The target is a bacterial DUF2203 family protein, or possibly one domain of it.

Target sequence: MSNVFHINSRRTFSEDDARSLLPVVRRITDQAVRSSSEIQEQLRWVPKEEALYHRLTKQLESIIRTWASKISRLGCGPRGIWLVDFDAGNGWFSWRYGDDDLNFFTSNQISRGVASSAFEELLS

Starting minibinder sequence: NSKPLTKEEVEENKEYIEFVFSFVKEMIENGEEGVEEDLENAFDLAMRTAGKNPELAKLVKKTAKQLYELIEEMKAQ

Co-folded model of the target and the binder:
Amino acid sequence: MSNVFHINSRRTFSEDDARSLLPVVRRITDQAVRSSSEIQEQLRWVPKEEALYHRLTKQLESIIRTWASKISRLGCGPRGIWLVDFDAGNGWFSWRYGDDDLNFFTSNQISRGVASSAFEELLS
Amino acid sequence: NSKPLTKEEVEENKEYIEFVFSFVKEMIENGEEGVEEDLENAFDLAMRTAGKNPELAKLVKKTAKQLYELIEEMKAQ
């Protein structure tokens, strides 16, 4: 499986670049949130023993993988469900679904956000 | 600063610009609100990505003009 090699196209962003791209990131994420919420709602009513439960779970995973792929192709880092980093060189901007704006962190003041092992495994 | 892009870099930046605009186009076609501001932001990012390369700058301006026209067409429906 080699398609993982092409998901993470890292770019370095100025504040202006990150703010200019943020509306696209919000829209992509909003679509994924809505689709995953539909699947999660269906899963409430499906017994875990049913083949449908497995298919819906795989569909949910596919939504998340597609979201992460789009975020990576924009040059951003998908760091968790629904968490996005914009590398700025000496720091990064961070955004999670529901945030009003970017949050800036410097590398020498705070440890950079790292995706959980579970999230990284999901994306592999 | 004024270092010319390689042919590969021009193609990579072209693909990036087209990819960003593809999402704005989808927003417009879906009739979503606030698309003018989103297009303006995407245009600004795309122009910075094009830098001093005249071929990329022409692409950005042409694409943005087409999308502004699409917004007006959607308003007329």

Nothing here was measured experimentally: all structures and effects on binding are computational predictions.

The first design combined Y16L, M27E and R48W, and it ranked far below the starting binder, which remained the running best. In the binder's first helix, Tyr16 had rested against the target's Arg11 and Leu74 and hydrogen-bonded to the Leu74 backbone, while Met27 lay against target Arg27. From the second helix, Arg48 had made a salt bridge to target Asp17 and hydrogen bonds to Ser20 and the Asp16 backbone. Leucine and tryptophan could not reproduce that polar chemistry, but the variant had no reliable placement, and no single swap could be blamed.

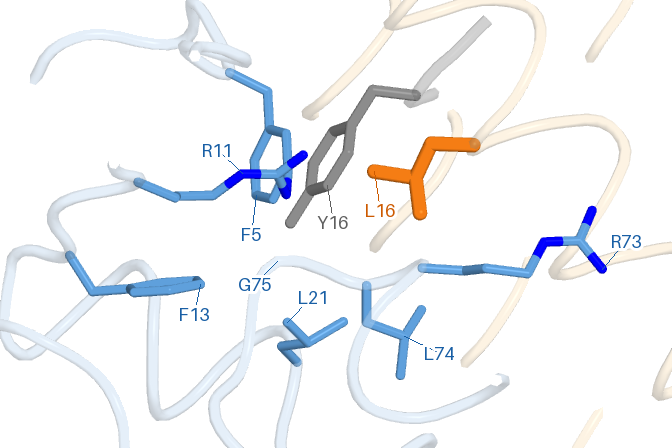
Y16L near target Arg11 and Leu74, with the old side chain in gray, the new one in orange and target residues in blue. The close-ups each come from a single predicted structure, whose polar contacts are dashed; only those that persist from model to model count as bonds in the text.

With Y16D and F23W, computed binding went down. The binder shifted, and its Asp16 reached target Ile7 and Asn8 and paired with Arg73. Binder Phe23 had fitted against target Val24, Ile28 and Lys70; the larger tryptophan exchanged Val24 for Arg27. The new contacts apparently did not make up for those given up, including binder Val20's with target Leu21.

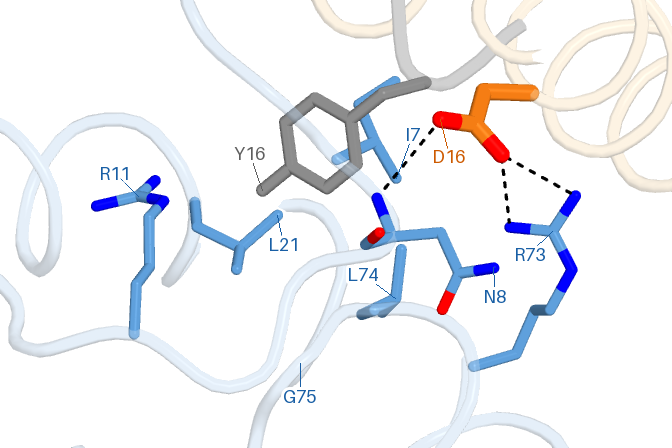
Y16D with target Ile7, Asn8, Arg11, Arg73 and Leu74.

Y16F, V20F and the loop swap E32A together ranked much lower, and the complex could not be modelled with confidence. The binder had lost the hydroxyl of Tyr16 and the charge that paired Glu32 with target Arg27. It had also gained a bulky ring where Val20 met target Leu21. Any of these could have contributed.

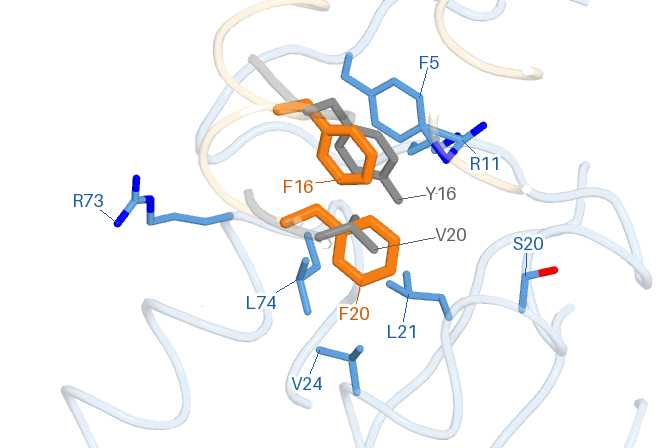
Y16F and V20F among target Arg11, Leu21, Val24 and Leu74.

D38G on its own lowered computed binding. Asp38, in the binder's second helix, had only grazed target Pro23, and glycine made no lasting contact. So small a loss hardly explained the result. Glycine tends to loosen helices, so the cost may have been to the binder's own structure.

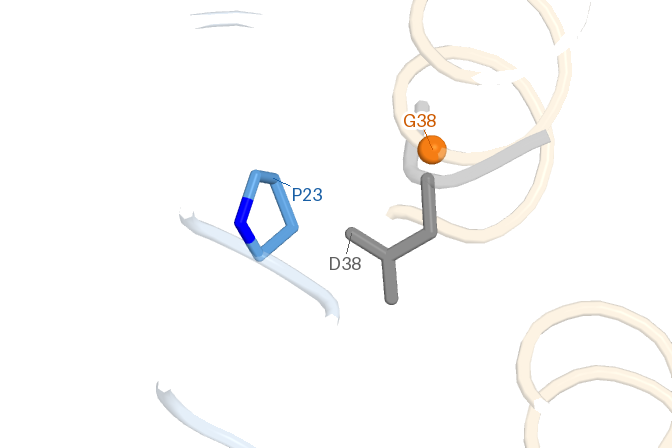
D38G beside target Pro23.

The pair Y16Q and D44E also ranked below the running best. Binder position 44 skimmed target Ser20 with either acid. Gln16, however, only brushed target Arg11 and Arg73, giving up tyrosine's hold on Leu74, and binder Val20 came away from target Leu21. The missing ring seemed the likelier cause, although it was not isolated here.

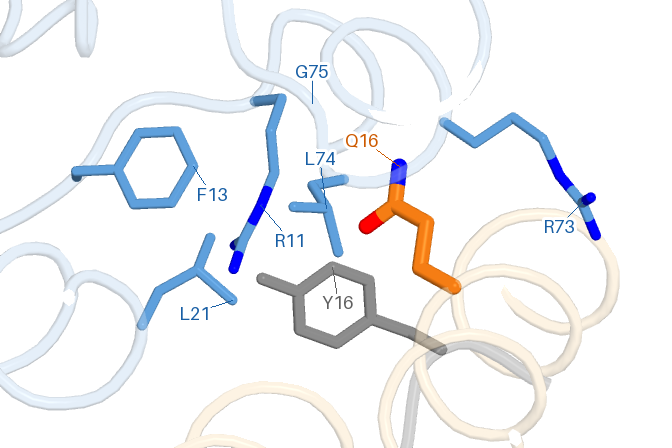
Y16Q with target Arg11, Arg73 and Leu74.

When D38G was combined with R48Y, computed binding fell steeply and no dependable arrangement emerged. This was a larger drop than with the glycine alone, which pointed to an added cost at binder position 48. An uncharged tyrosine could not replace arginine's salt bridge to target Asp17.

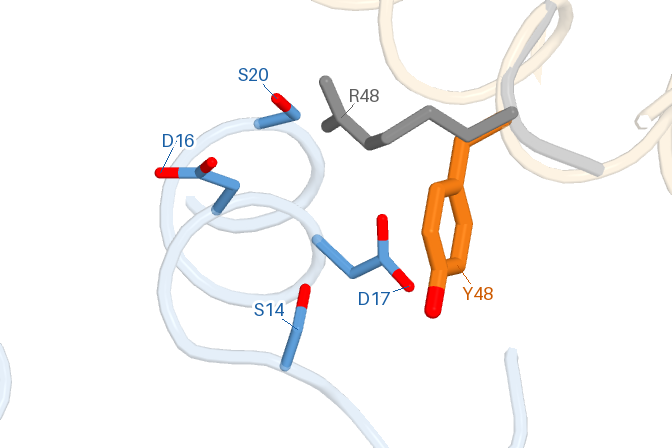
R48Y, laid onto the earlier design's pose, near target Asp16, Asp17 and Ser20.

Y16D was then tested alone, and it ranked far lower, leaving the binder's position uncertain. A short, charged side chain was probably a poor substitute for a ring that covered target Leu74 and reached its backbone. The same swap had done less harm alongside F23W, perhaps because that pair could settle into a shifted position.

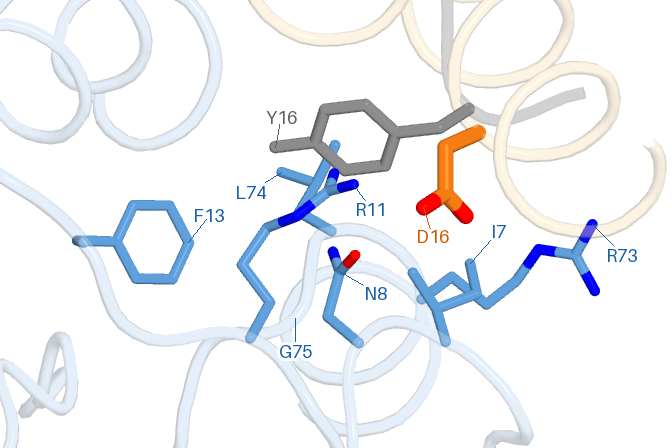
Y16D near target Arg11, Arg73 and Leu74.

A design carrying Y16F, V24D and R48Q sent computed binding sharply down, again without a trustworthy model of the complex. It removed the binder's Tyr16 hydroxyl and Arg48 charge, and put an acid where binder Val24 had lightly touched the target's own Val24. Their separate costs could not be untangled.

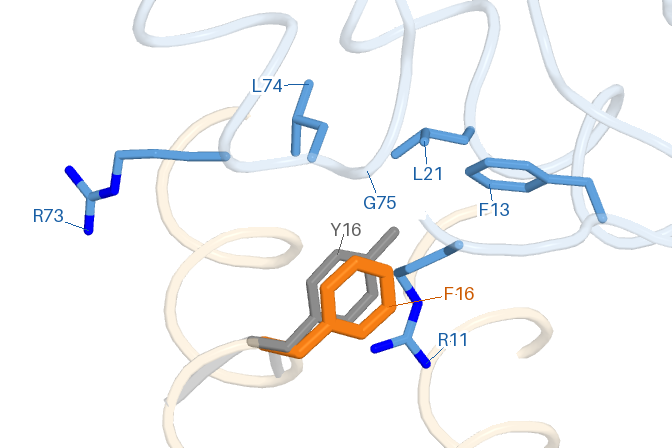
Y16F, laid onto the earlier design's pose, near target Arg11 and Leu74.

With E9A and L45Y, computed binding went up, and this design became the running best. Binder position 9 had no stable contact before or after. In the second helix, Leu45 had lain against target Asp17 and Leu21; tyrosine kept Leu21 and added hydrogen bonds to Arg11 and the Leu74 backbone, while binder Tyr16 lost its own bond to that backbone. Tyrosine's longer, polar reach was a plausible benefit, but an indirect effect of the helix-friendly alanine could not be excluded.

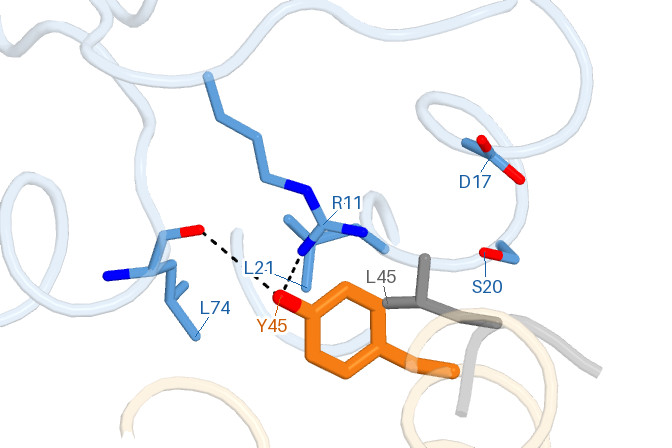
L45Y with target Arg11, Asp17, Leu21 and Leu74.

Adding E33Y and R48N left the ranking about level, and neither swap was kept. The binder's loop residue 33 hydrogen-bonded to target Arg27 through its backbone, which tyrosine could do as well as glutamate. In the running best, binder Arg48 now only grazed target Asp16, Asp17 and Ser20, so there may have been little to lose when asparagine retained just a faint touch on Ser20.

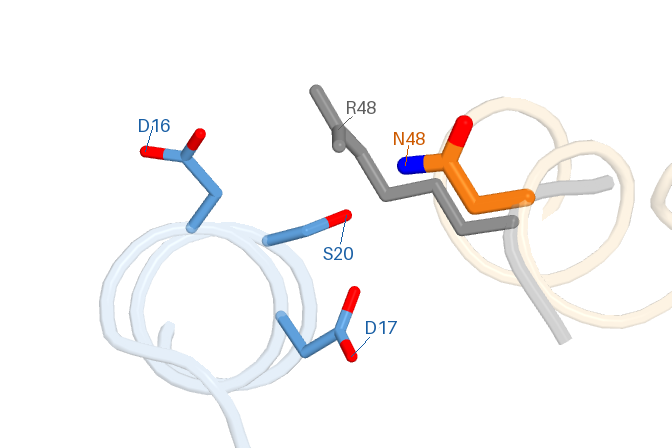
R48N beside target Asp16, Asp17 and Ser20.

E26V with M27F produced a large fall in computed binding. In the first helix, Glu26 had been in slight contact with target Lys70, which valine lost. Binder Met27 had reached both Arg27 and Gln31 of the target, but phenylalanine met only Arg27. The binder also shifted and lost its loop's backbone bond to Arg27. That displacement may have mattered more than either local change.

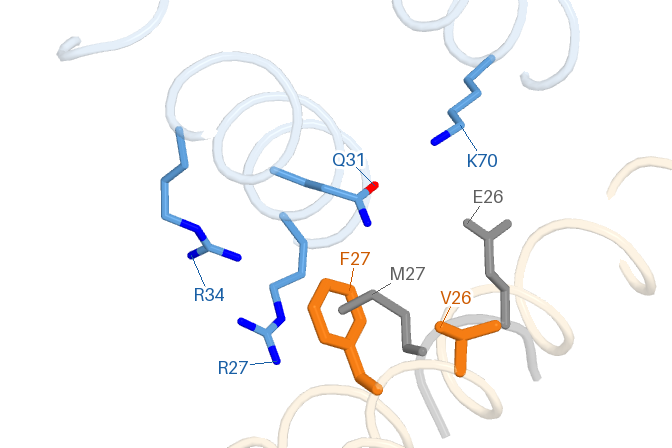
M27F and E26V with target Arg27, Gln31 and Lys70.

Next came D38I, Y45L and T49I, all in the second helix, and computed binding was essentially unchanged. Binder Asp38 had by now formed a salt bridge with target Arg27; isoleucine stayed against that residue without the charge. Leu45 returned to target Asp17 and Leu21, and Ile49 lost threonine's hydrogen bond to target Arg11. The binder moved and Tyr16 regained its bond to the target's Leu74 backbone, possibly offsetting the losses. The running best stood.

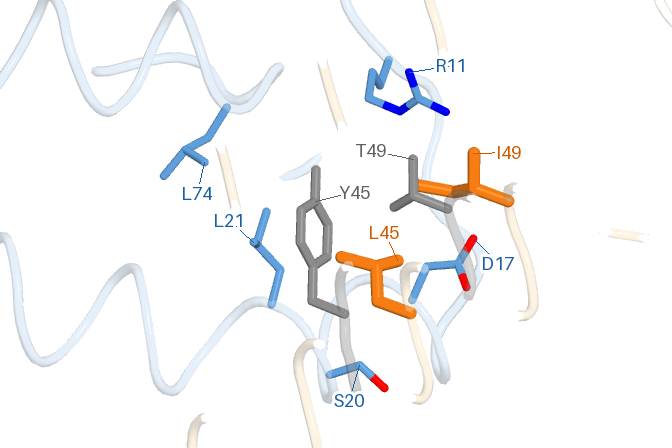
Y45L and T49I with target Arg11, Asp17, Leu21 and Leu74.

The single swap E33P ranked higher and was carried forward. Like glutamate, proline accepted a hydrogen bond from target Arg27 through its backbone. Elsewhere, binder Tyr16 recovered its bond to the target's Leu74 backbone, Glu26 paired with target Lys70, and Tyr45 lost its bond to target Arg11 while settling against Ser20. Since tyrosine had kept the same loop bond without an evident gain, proline may have helped by stiffening the loop.

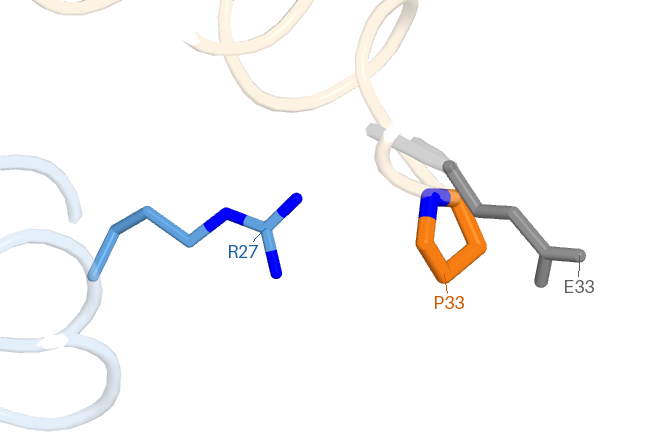
E33P beside target Arg27.

V20F alone drove computed binding far down. Binder Val20 had made only slight contact with target Leu74, whereas phenylalanine pressed against Leu21, Val24 and Leu74. Yet binder Glu26 lost its salt bridge to target Lys70, and Arg48 lost its close fit with target Asp17. The ring probably crowded the middle of the interface, so more hydrophobic contact did not mean a better fit.

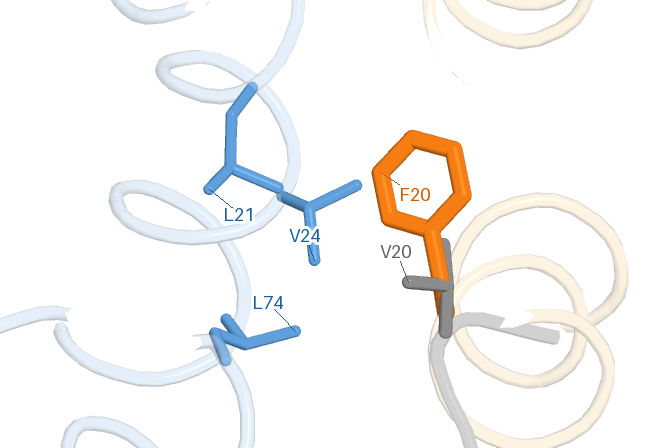
V20F among target Leu21, Val24 and Leu74.

Together, M27F, D38I and N41S raised computed binding and gave a new running best. Where binder Met27 had met only target Arg27, phenylalanine spanned Val24, Arg27 and Gln31. Ile38 gave up aspartate's salt bridge but still leaned on target Arg27, which now paired with binder Glu32. The smaller Ser41 kept asparagine's contact with target Pro23 and added Ser20. Credit belonged to the combination: M27F had been part of a steep drop with E26V, so its value likely depended on its surroundings.

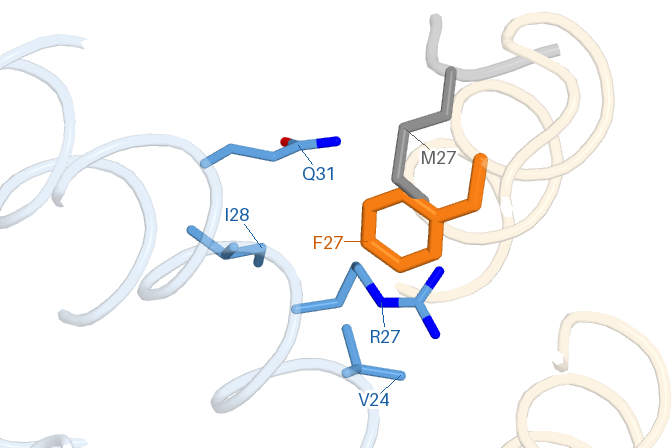
M27F with target Val24, Arg27, Ile28 and Gln31.

Reversing an earlier swap with Y45L made no appreciable difference to the ranking, and tyrosine stayed. Binder Tyr45 had been covering target Phe13, Asp17, Ser20 and Leu21. Leucine held only Asp17 and Leu21, while binder Val20 also came against Leu21. At this stage, a sizeable hydrophobic side chain seemed to be enough, with no need for tyrosine's hydroxyl.

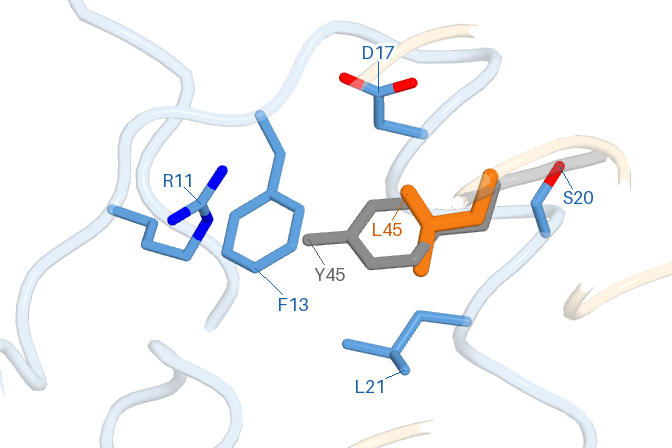
Y45L with target Phe13, Asp17, Ser20 and Leu21.

The design with F27A and E32Q ranked far beneath the running best. Alanine scarcely reached target Arg27, abandoning the broad surface that phenylalanine had covered. Binder Gln32 hydrogen-bonded to target Arg27 and Gln31 but could not form a salt bridge. Binder Phe23 also lost target Lys70 and Leu74, and Tyr16 lost its bond to the Leu74 backbone, suggesting that the disturbance spread along the first helix.

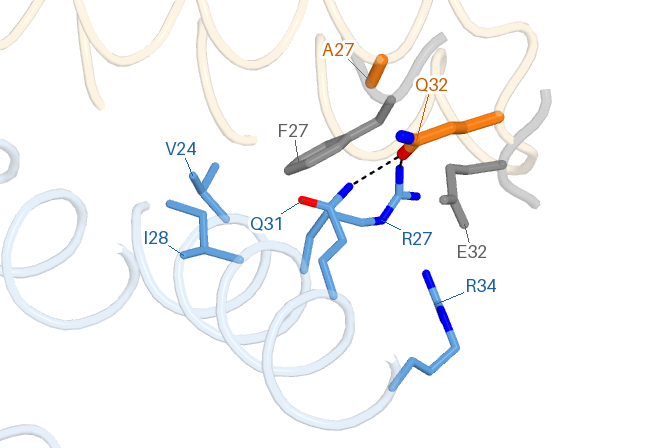
E32Q and F27A with target Val24, Arg27 and Gln31.

Computed binding dropped heavily with Y16P, V20F and Y45K, and the binder could not be placed reliably. Proline removed the ring that lay on target Arg11 and Leu74 and risked bending the first helix. Lysine brought a charge to a site facing target Phe13 and Leu21. V20F had already been very costly alone, so the result said little about the other swaps individually.

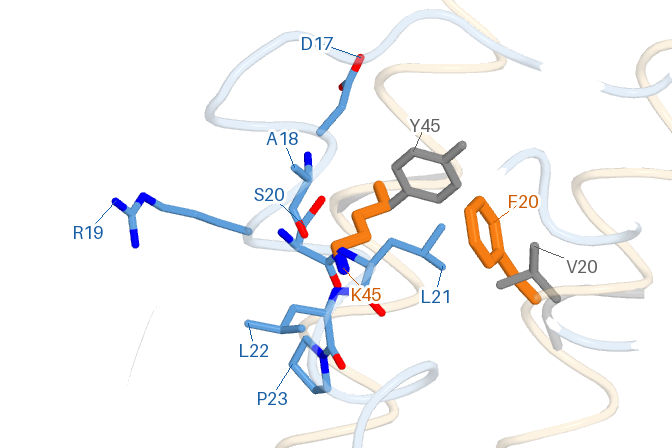
Y45K and V20F, laid onto the earlier design's pose, near target Asp17, Ser20 and Leu21.

F19Q, F27S and Y45T replaced aromatic rings with polar groups, and the design ranked lower. Binder Phe19 had rested on target Arg73 and Leu74; glutamine kept only Arg73. Ser27 just brushed target Arg27 and Gln31. Thr45 made hydrogen bonds to target Ser20 and Leu21, but these apparently did not compensate for the lost hydrophobic coverage.

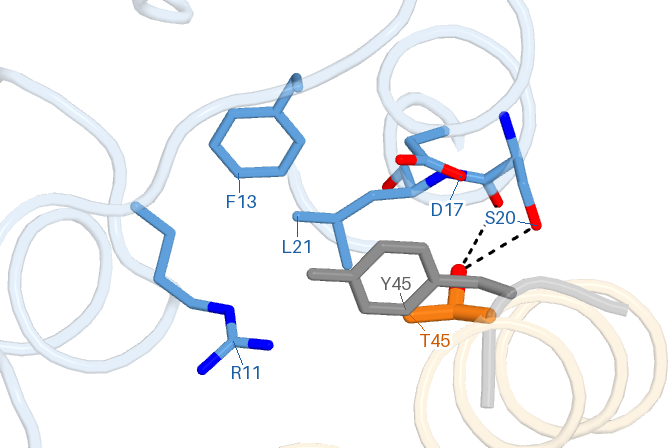
Y45T with target Phe13, Asp17, Ser20 and Leu21.

The best design overall therefore carried E9A, M27F, E33P, D38I, N41S and L45Y. It ranked far above the start, and its interface was predicted with confidence.

Final sequence: NSKPLTKEAVEENKEYIEFVFSFVKEFIENGEPGVEEILESAFDYAMRTAGKNPELAKLVKKTAKQLYELIEEMKAQ

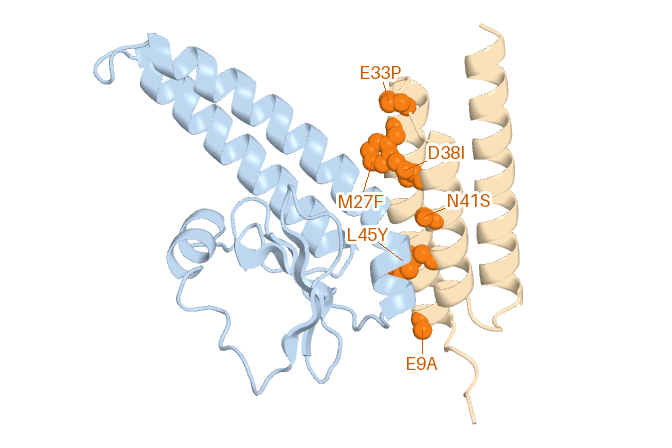
The final complex, with the target in pale blue, the binder in pale orange and side chains that differ from the start as orange spheres.

For this target, the predictions favored a first helix that laid aromatic rings along the hydrophobic surface: Tyr16 on target Arg11 and Leu74, Phe19 on Arg73 and Leu74, Phe23 on Val24, Ile28, Lys70 and Leu74, and, in the right company, Phe27 on Val24, Arg27 and Gln31. Among them, binder position 20 needed to stay compact, like valine. Target Arg27 was well served by the binder's acidic Glu32, the backbone of Pro33 and the hydrophobic Ile38.

In the second helix, the predictions favored the small Ser41 near target Ser20 and Pro23, though it was never tested alone, and either tyrosine or leucine at position 45 over target Leu21. Arg48 suited the target's acidic Asp16 and Asp17, although a design with asparagine held level when that contact was already loose. They argued against aspartate at binder position 16, phenylalanine at 20 and glycine at 38, and, on the less direct evidence of combined swaps, against trading the interface rings for small or polar side chains.